A tryptophan, with a histidine one helical turn away, marks one edge of this site on cytochrome C from a Marinimicrobia bacterium. The rest is mostly helical, mixing small and hydrophobic side chains with charged ones.

The target sequence: MKSTKVLSLLIIIHVACQLQTVSEQPSDSLTILDNMAIRGASYDSIETGISDKDYERIRKASLVIVELSSISEIERNKLALIIGKNEIPSFIHFDQMVILHSDSIRLAAEREDLPEIRFHFNVLDKKACGGCHDNYWKKVDDWKKNR

The starting design, an 80-residue minibinder: MPRLDLTGMTPEEVRREAARLVEEARRDPGSPYKSPRDILRSLVSTLPPRDGPLFRQAVRVVVEHAERQGLWWSLPPGRR

Co-folded model of the target and the binder:
Amino acid sequence: MKSTKVLSLLIIIHVACQLQTVSEQPSDSLTILDNMAIRGASYDSIETGISDKDYERIRKASLVIVELSSISEIERNKLALIIGKNEIPSFIHFDQMVILHSDSIRLAAEREDLPEIRFHFNVLDKKACGGCHDNYWKKVDDWKKNR
Amino acid sequence: MPRLDLTGMTPEEVRREAARLVEEARRDPGSPYKSPRDILRSLVSTLPPRDGPLFRQAVRVVVEHAERQGLWWSLPPGRR
Repeated sequence: MKSTKVLSLLIIIHVACQLQTVSEQPSDSLTILDNMAIRGASYDSIETGISDKDYERIRKASLVIVELSSISEIERNKLALIIGKNEIPSFIHFDQMVILHSDSIRLAAEREDLPEIRFHFNVLDKKACGGCHDNYWKKVDDWKKNR
Repeated sequence: MPRLDLTGMTPEEVRREAARLVEEARRDPGSPYKSPRDILRSLVSTLPPRDGPLFRQAVRVVVEHAERQGLWWSLPPGRR
């Protein structure tokens, strides 16, 4: 009797924990525009940090891109309606470049390696952010203005 | 720039404070925050990622109110 009640309680606790974790993430997800606002502010902070040699600012701002600006599957599906489903693999490639180079900036900032920070920031700016915006910015901008 | 500190706030307090700061930036020329983007920079520079849900909520409020002001989400230099 005691063992059965204890086991049932542990199962209920596990289920409640899992349900609460799952229910909080997708519905609280940011829109793609929200994520771009985060990335823009972080980009500015990295740029200022490079000018000032403020490695803590660089590390924090790059970490925000890596951990707090991911674009959800729901928002990618909405983007597919705007830019075309056949363009989503290219979008994912550019998004992965944003994350990869931002994390490289973060690691370089921990080592205070300014040349490496500058290298990855230039790739982040010109290829990752620029590549996606060169291809898709006008479509997103037109959609935003017509909604 | 003054630091925005969300430490110890409830989700509703975060929503209210973020909205207040956006209105202050729009309404008060003496505000240290001159635009919604300044508020986001403060959040980025001060908040550790472990408070992700509060950070995301603050971002949602700031961006929502920035859209009322016609602010575009920021792009890297050369595209805006």

All structures here, and all verdicts on whether binding rises, falls or holds, come from computation rather than experiment. Each variant mutates the best binder so far, called the template, and is compared with it.

## Two leucines

What does L40->F/L75->N do? Computed binding goes down. In the template, binder L40 in helix 2 rests on target A37, and L75 in helix 4 lies against target H133 and W137. The variant cannot be placed reliably, so whether the added bulk or the new polar group is responsible stays open.

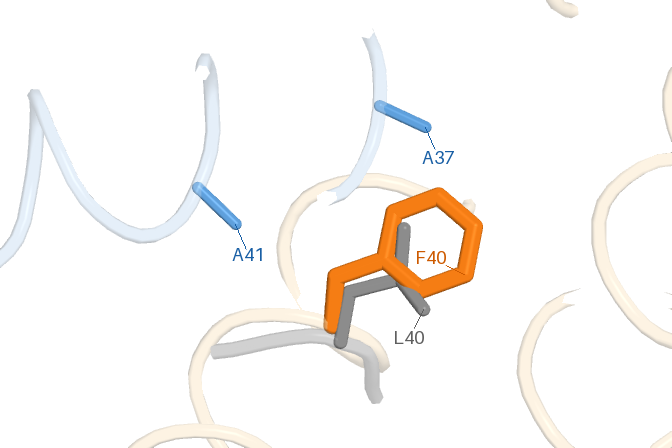
L40->F near target A37 and A41, with the old side chain gray, the new one orange and target residues blue. Here and below, any dashes link polar atoms that lie close in one sampled model; the discussion ignores those that don't recur across predictions.

## A loop proline

How does P77->N fare? Predicted binding is about the same, and the template stays. This binder proline touches target Y43. Asparagine is more flexible and polar, but the variant's pose is too uncertain to show what it does.

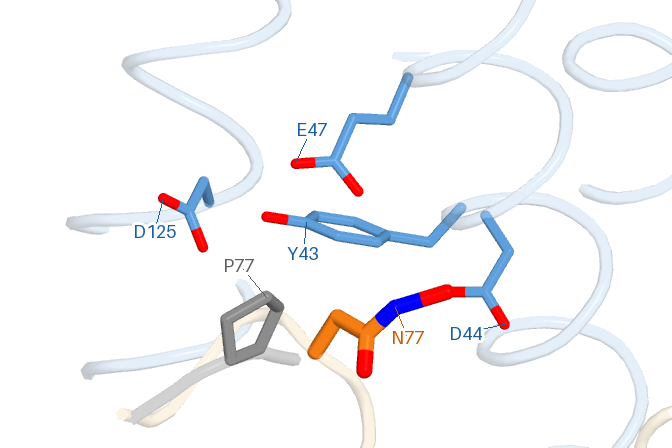
P77->N with target Y43, D44, E47 and D125.

## Methionine and tyrosine

What about L40->M/F55->Y? The calculation disfavors it. Binder F55, in helix 3, sits on a hydrophobic patch formed by target I38, V64 and L68. A hydroxyl could be costly to bury there, but the pose is unreliable and L40 loses its branched shape at the same time.

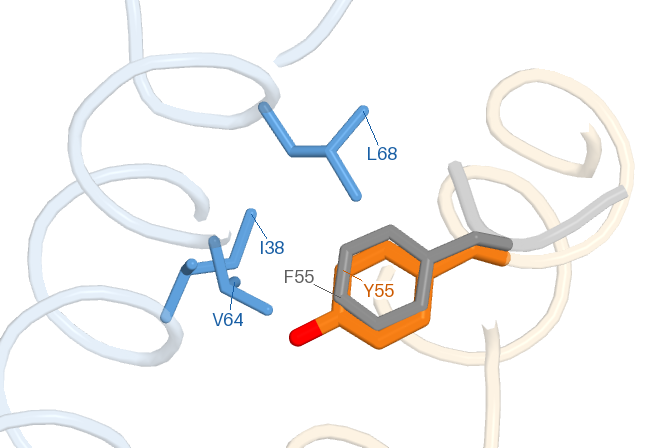
F55->Y with target I38, V64 and L68.

## A valine and a tryptophan

Where does V63->L/W72->Y lead? It is predicted to bind worse. In the template, binder V63 meets target D34 and W72 leans on target K144. One side chain grows and the other shrinks, and without a trustworthy pose their effects remain unclear.

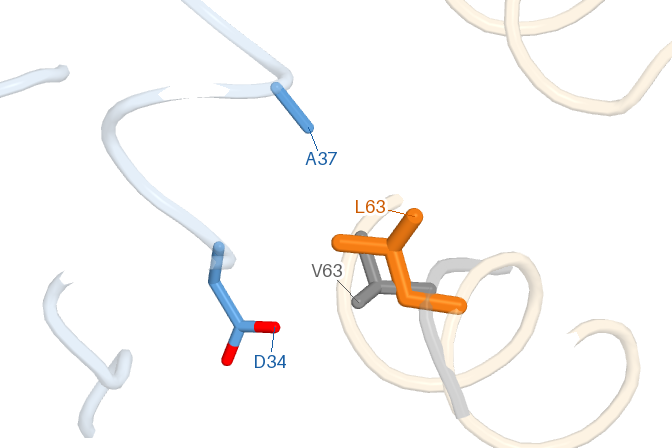
V63->L with target D34 and A37.

## A charge reversal in helix 3

Does E67->K matter? Computed binding hardly moves, so the template is unchanged. Binder E67 only grazes target L33 and K144. The lysine puts a positive charge near K144, and binder R60 loses its salt bridge to target D34, yet neither brings a clear penalty.

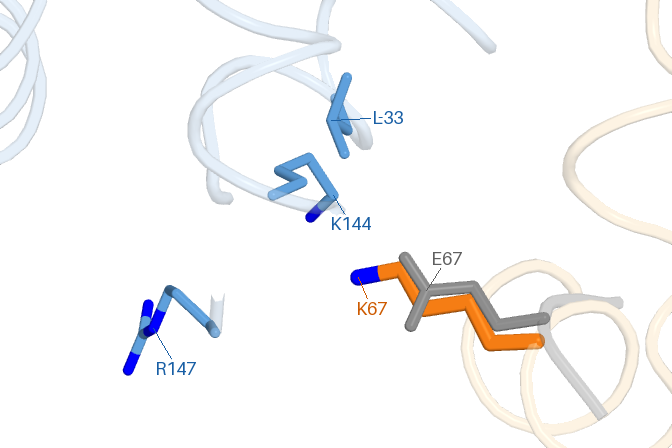
E67->K with target L33, K144 and R147.

## Serine at position 55

What follows from F55->S alone? The calculation disfavors it. Serine is too small and polar to cover target I38, V64 and L68 as the ring does. Lost hydrophobic contact is the likely cause, though the variant has no dependable pose to confirm it.

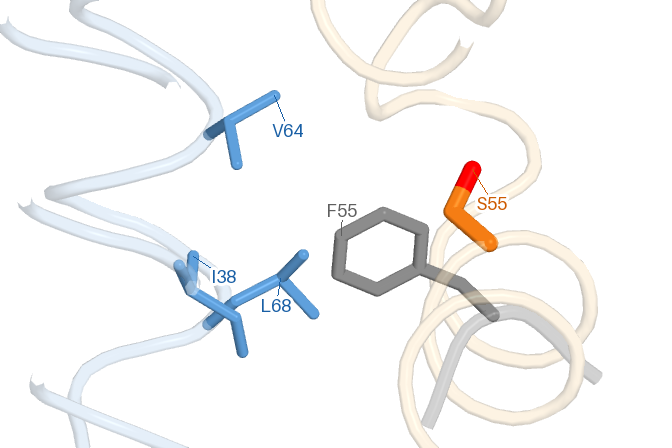
F55->S with target I38, V64 and L68.

## Aspartate in helix 2

What happens with S45->D? Computed binding goes up sharply, and this variant becomes the template. The binder's serine merely brushes target K60. Aspartate forms a salt bridge with target R57, a hydrogen bond with target S45 and a backbone hydrogen bond with K60. A carboxylate appears well matched to this pairing of arginine and hydroxyl, even though binder R41 gives up its salt bridge to target D44.

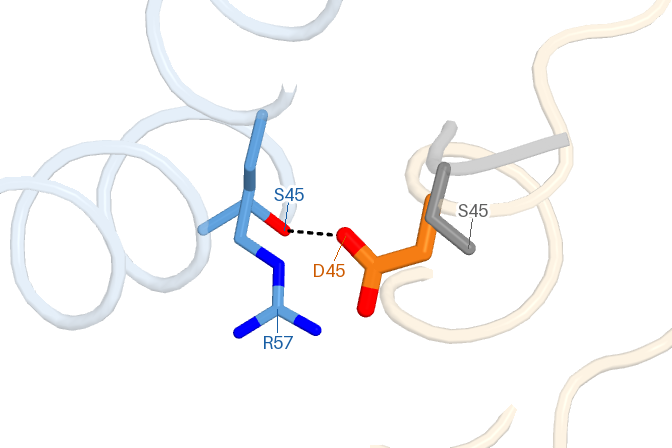
S45->D with target S45 and R57.

## Helices 1 and 2

How does A18->L/D45->S compare? It is predicted to bind far worse. Binder position 18 makes no lasting target contact with either side chain, while serine at 45 gives up the aspartate's polar bonds. This mirrors the previous variant and points to the lost aspartate, although an effect of L18 on the fold cannot be excluded.

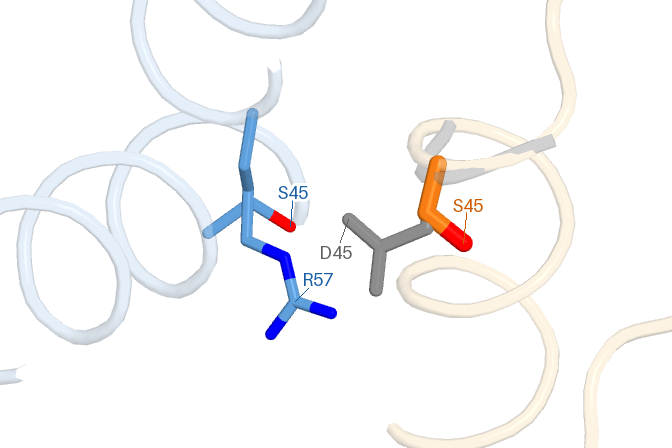
D45->S with target S45 and R57.

## Two loop arginines

What comes of R3->K/R50->P? Predicted binding holds level, and the template stays. Binder R3 lies near the like charges of target R57 and K60, whereas the lysine has no consistent contact. Position 50 stays off the target as either residue. Neither arginine seems to contribute much.

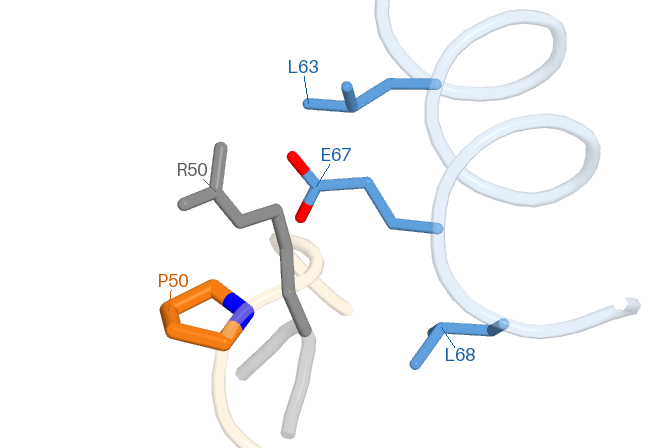
R50->P with target L63, E67 and L68.

## Histidine and aspartate

What is the effect of P48->H/E67->D? The calculation favors it, making it the new template. Binder loop position 48 has no stable target contact before or after. At 67, glutamate pairs with target K144 in the outgoing template, and the shorter aspartate pairs with target R147. Trading one salt bridge for another does not obviously explain the gain, and neither mutation can claim it alone.

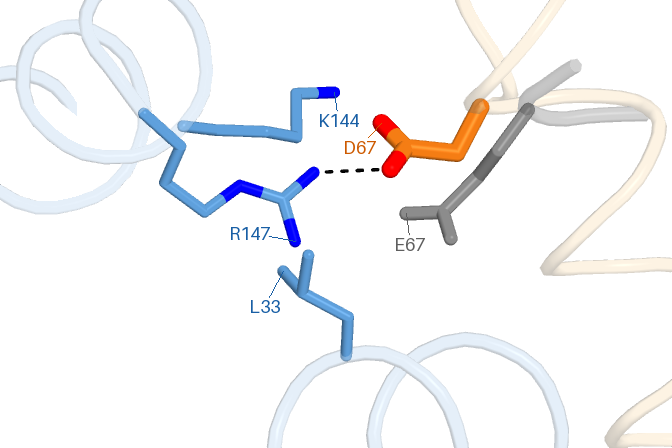
E67->D with target L33, K144 and R147.

## Leucine at position 44

How does V44->L do? Computed binding goes down. Binder V44, in helix 2, nestles among target A41, S42, A61 and V64. Leucine loses A61, and the neighboring binder D45 loses its hydrogen bond to target S45. The longer side chain probably fits this shallow space less well and disturbs its neighbor.

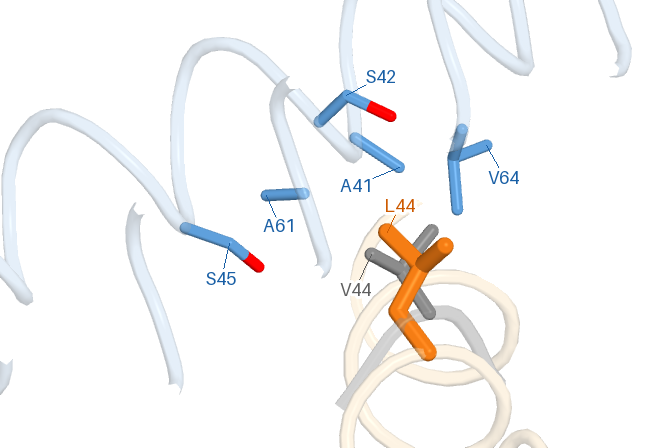
V44->L with target A41, S42, S45, A61 and V64.

## Glutamine and valine

What does R41->Q/P76->V bring? It is predicted to bind better and takes over as the template. Binder Q41 keeps the arginine's contact with target D44 and adds a hydrogen bond to target S45. In the binder's tail, P76 only skims target H133, whereas valine settles against both H133 and W137. A neutral amide and a hydrophobic group each plausibly suit their surroundings, but the credit cannot be divided.

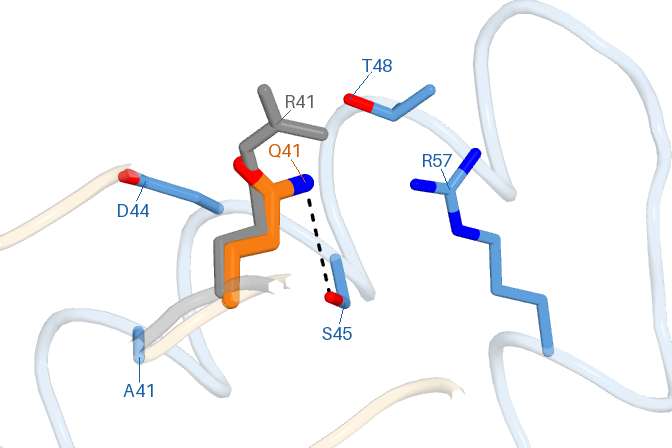
R41->Q with target A41, D44, S45, T48 and R57.

## Positions 41 and 76 again

And Q41->E/V76->P? The calculation disfavors it. Binder E41 gains a salt bridge to target R57, but loses the hydrogen bond to target S45 and brings negative charge close to target D44. Proline at 76 lets go of target H133 and W137. Either change could outweigh the new salt bridge.

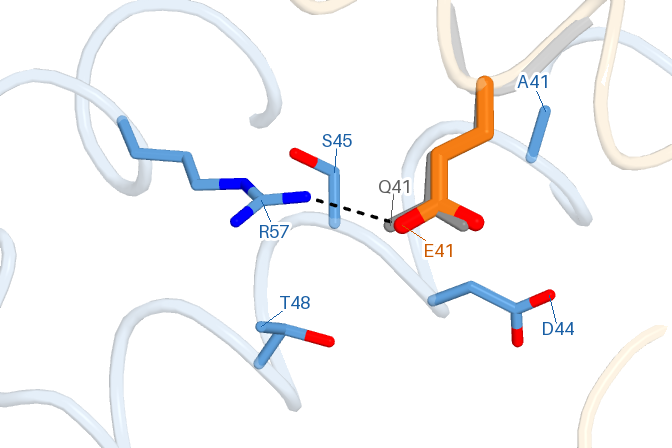
Q41->E with target A41, D44, S45, T48 and R57.

## Two charged positions

What results from D45->K/R60->A? Computed binding goes down steeply. Lysine at binder position 45 faces target R57 with a like charge where there was a salt bridge. Alanine at 60 gives up the arginine's salt bridge to target D34, its hydrogen bond to the target S29 backbone and its contact with target D28 and L30. Both changes probably hurt, in unknown proportion.

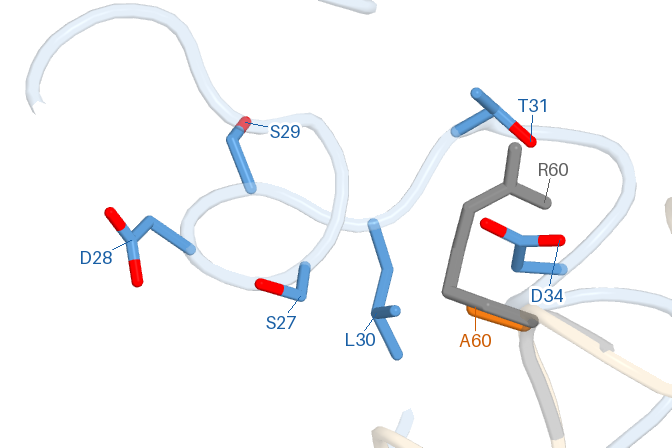
R60->A with target S27, D28, S29, L30, T31 and D34.

## Isoleucine and asparagine

How does D45->I/L47->N turn out? It is predicted to bind worse. Binder I45 lies against target R57 but cannot reproduce the aspartate's salt bridge or side-chain hydrogen bond. Binder N47 loses the leucine's light contact with target K60, V64 and L68. The result fits a preference for an acid at 45 without isolating it.

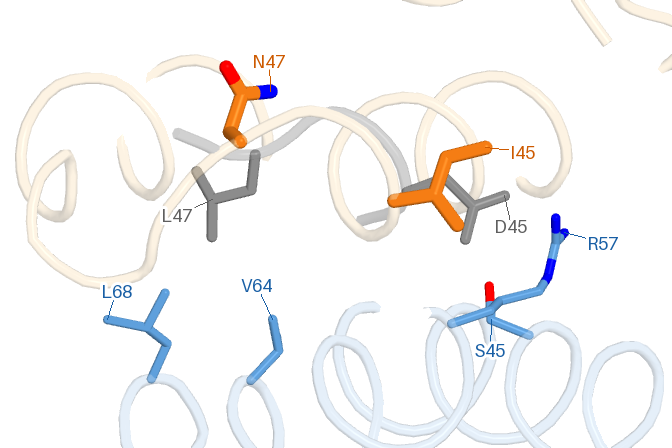
D45->I/L47->N with target S45, R57, V64 and L68.

## Helix 4 and the tail

What changes with W73->K/R79->Y? Computed binding stays much the same, and the template is retained. Binder K73 keeps the tryptophan's contact with target W137 and adds a salt bridge to target D141. Y79 also reaches W137, where the arginine only brushed target H133. These extra contacts yield no clear predicted gain.

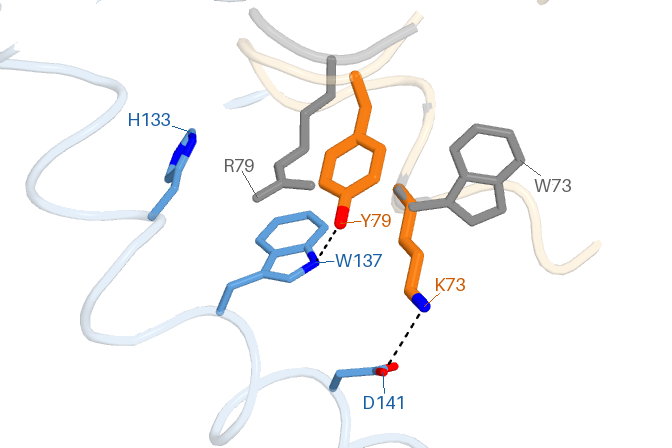
W73->K/R79->Y with target H133, W137 and D141.

## Alanine at position 59

What does V59->A do? The calculation disfavors it. Binder V59, in helix 3, touches target D34 and I38, while alanine reaches only I38. Binder Q41 also loses its hydrogen bond to target S45. The valine's extra methyl groups probably help fill the space between the helices.

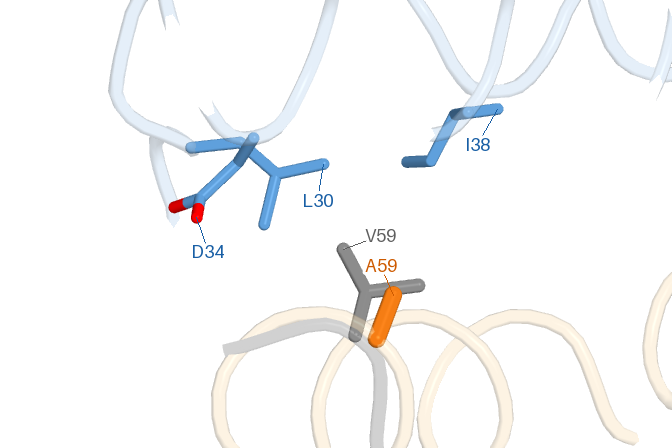
V59->A with target L30, D34 and I38.

## Two loop positions

Where does L47->V/P77->Y land? Computed binding goes down. Binder V47 makes firmer contact with target L68 than the leucine does. Binder P77, however, is now tucked among target M36, R39, G40, C129 and H133, and tyrosine lies against H133 and W137 instead. The ring may be too large for the proline's niche, though the valine could also contribute.

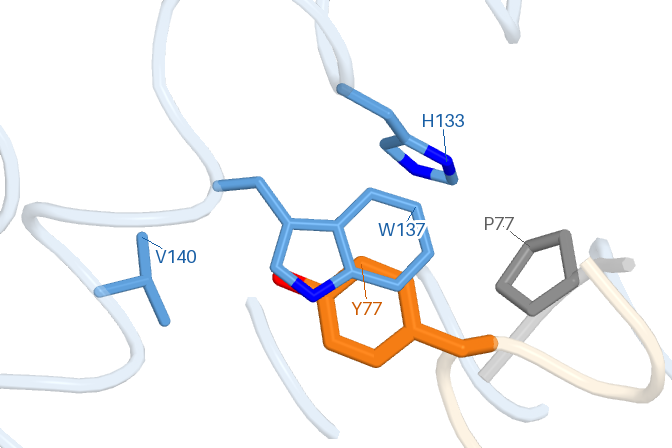
P77->Y with target H133, W137 and V140, the old binder laid onto the new pose.

## Leucine in helix 3

What happens with R56->L? It is predicted to bind better and becomes the template. Both side chains at binder position 56 touch target L30, and leucine is plausibly the better partner for that nonpolar surface. Elsewhere, binder R80 gains a salt bridge to target D44 while Q41 loses its hydrogen bond to target S45, so the contacts offer only a partial explanation.

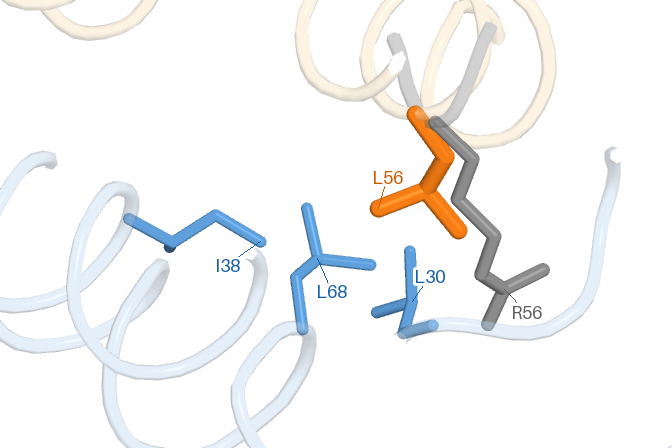
R56->L with target L30, I38 and L68.

The best design overall carries R41->Q/S45->D/P48->H/R56->L/E67->D/P76->V. It is predicted to bind far better than the start, and its interface is modelled with confidence.

The final sequence: MPRLDLTGMTPEEVRREAARLVEEARRDPGSPYKSPRDILQSLVDTLHPRDGPLFLQAVRVVVEHADRQGLWWSLVPGRR

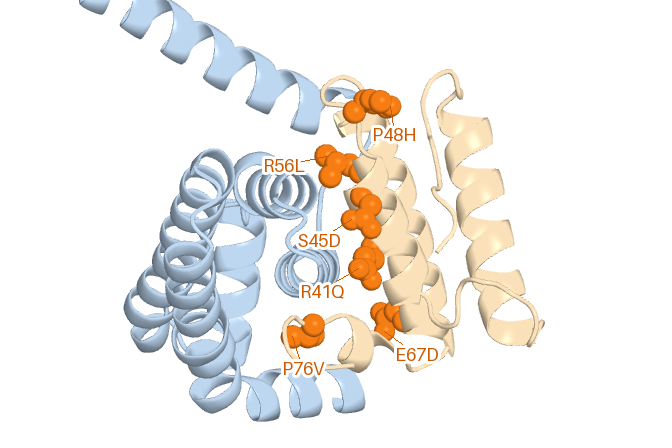
The final complex, with the target pale blue, the binder pale orange and side chains that differ from the start as orange spheres.

The predictions most clearly favor an aspartate at binder position 45, facing target R57 and S45. They also favor a closely fitted hydrophobic center on the binder: F55 over target I38, V64 and L68, a compact valine at 44 against target A61 and V64, another at 59 against target I38, and leucine at 56 beside target L30.

Evidence from paired mutations is less direct. It supports a neutral glutamine at binder position 41, an arginine at 60 reaching toward target residues 27 to 30, and valine and proline at 76 and 77, along the surface running from target M36 to H133 and W137. Binder D67 pairs with target K144 in the final model, though a charge reversal at 67 made little difference earlier.

The calculations argue against replacing the acid at binder position 45, enlarging 44, shrinking 59 or putting a small polar residue at 55. They also caution against adding salt bridges for their own sake, since several variants gain one and are predicted to bind no better.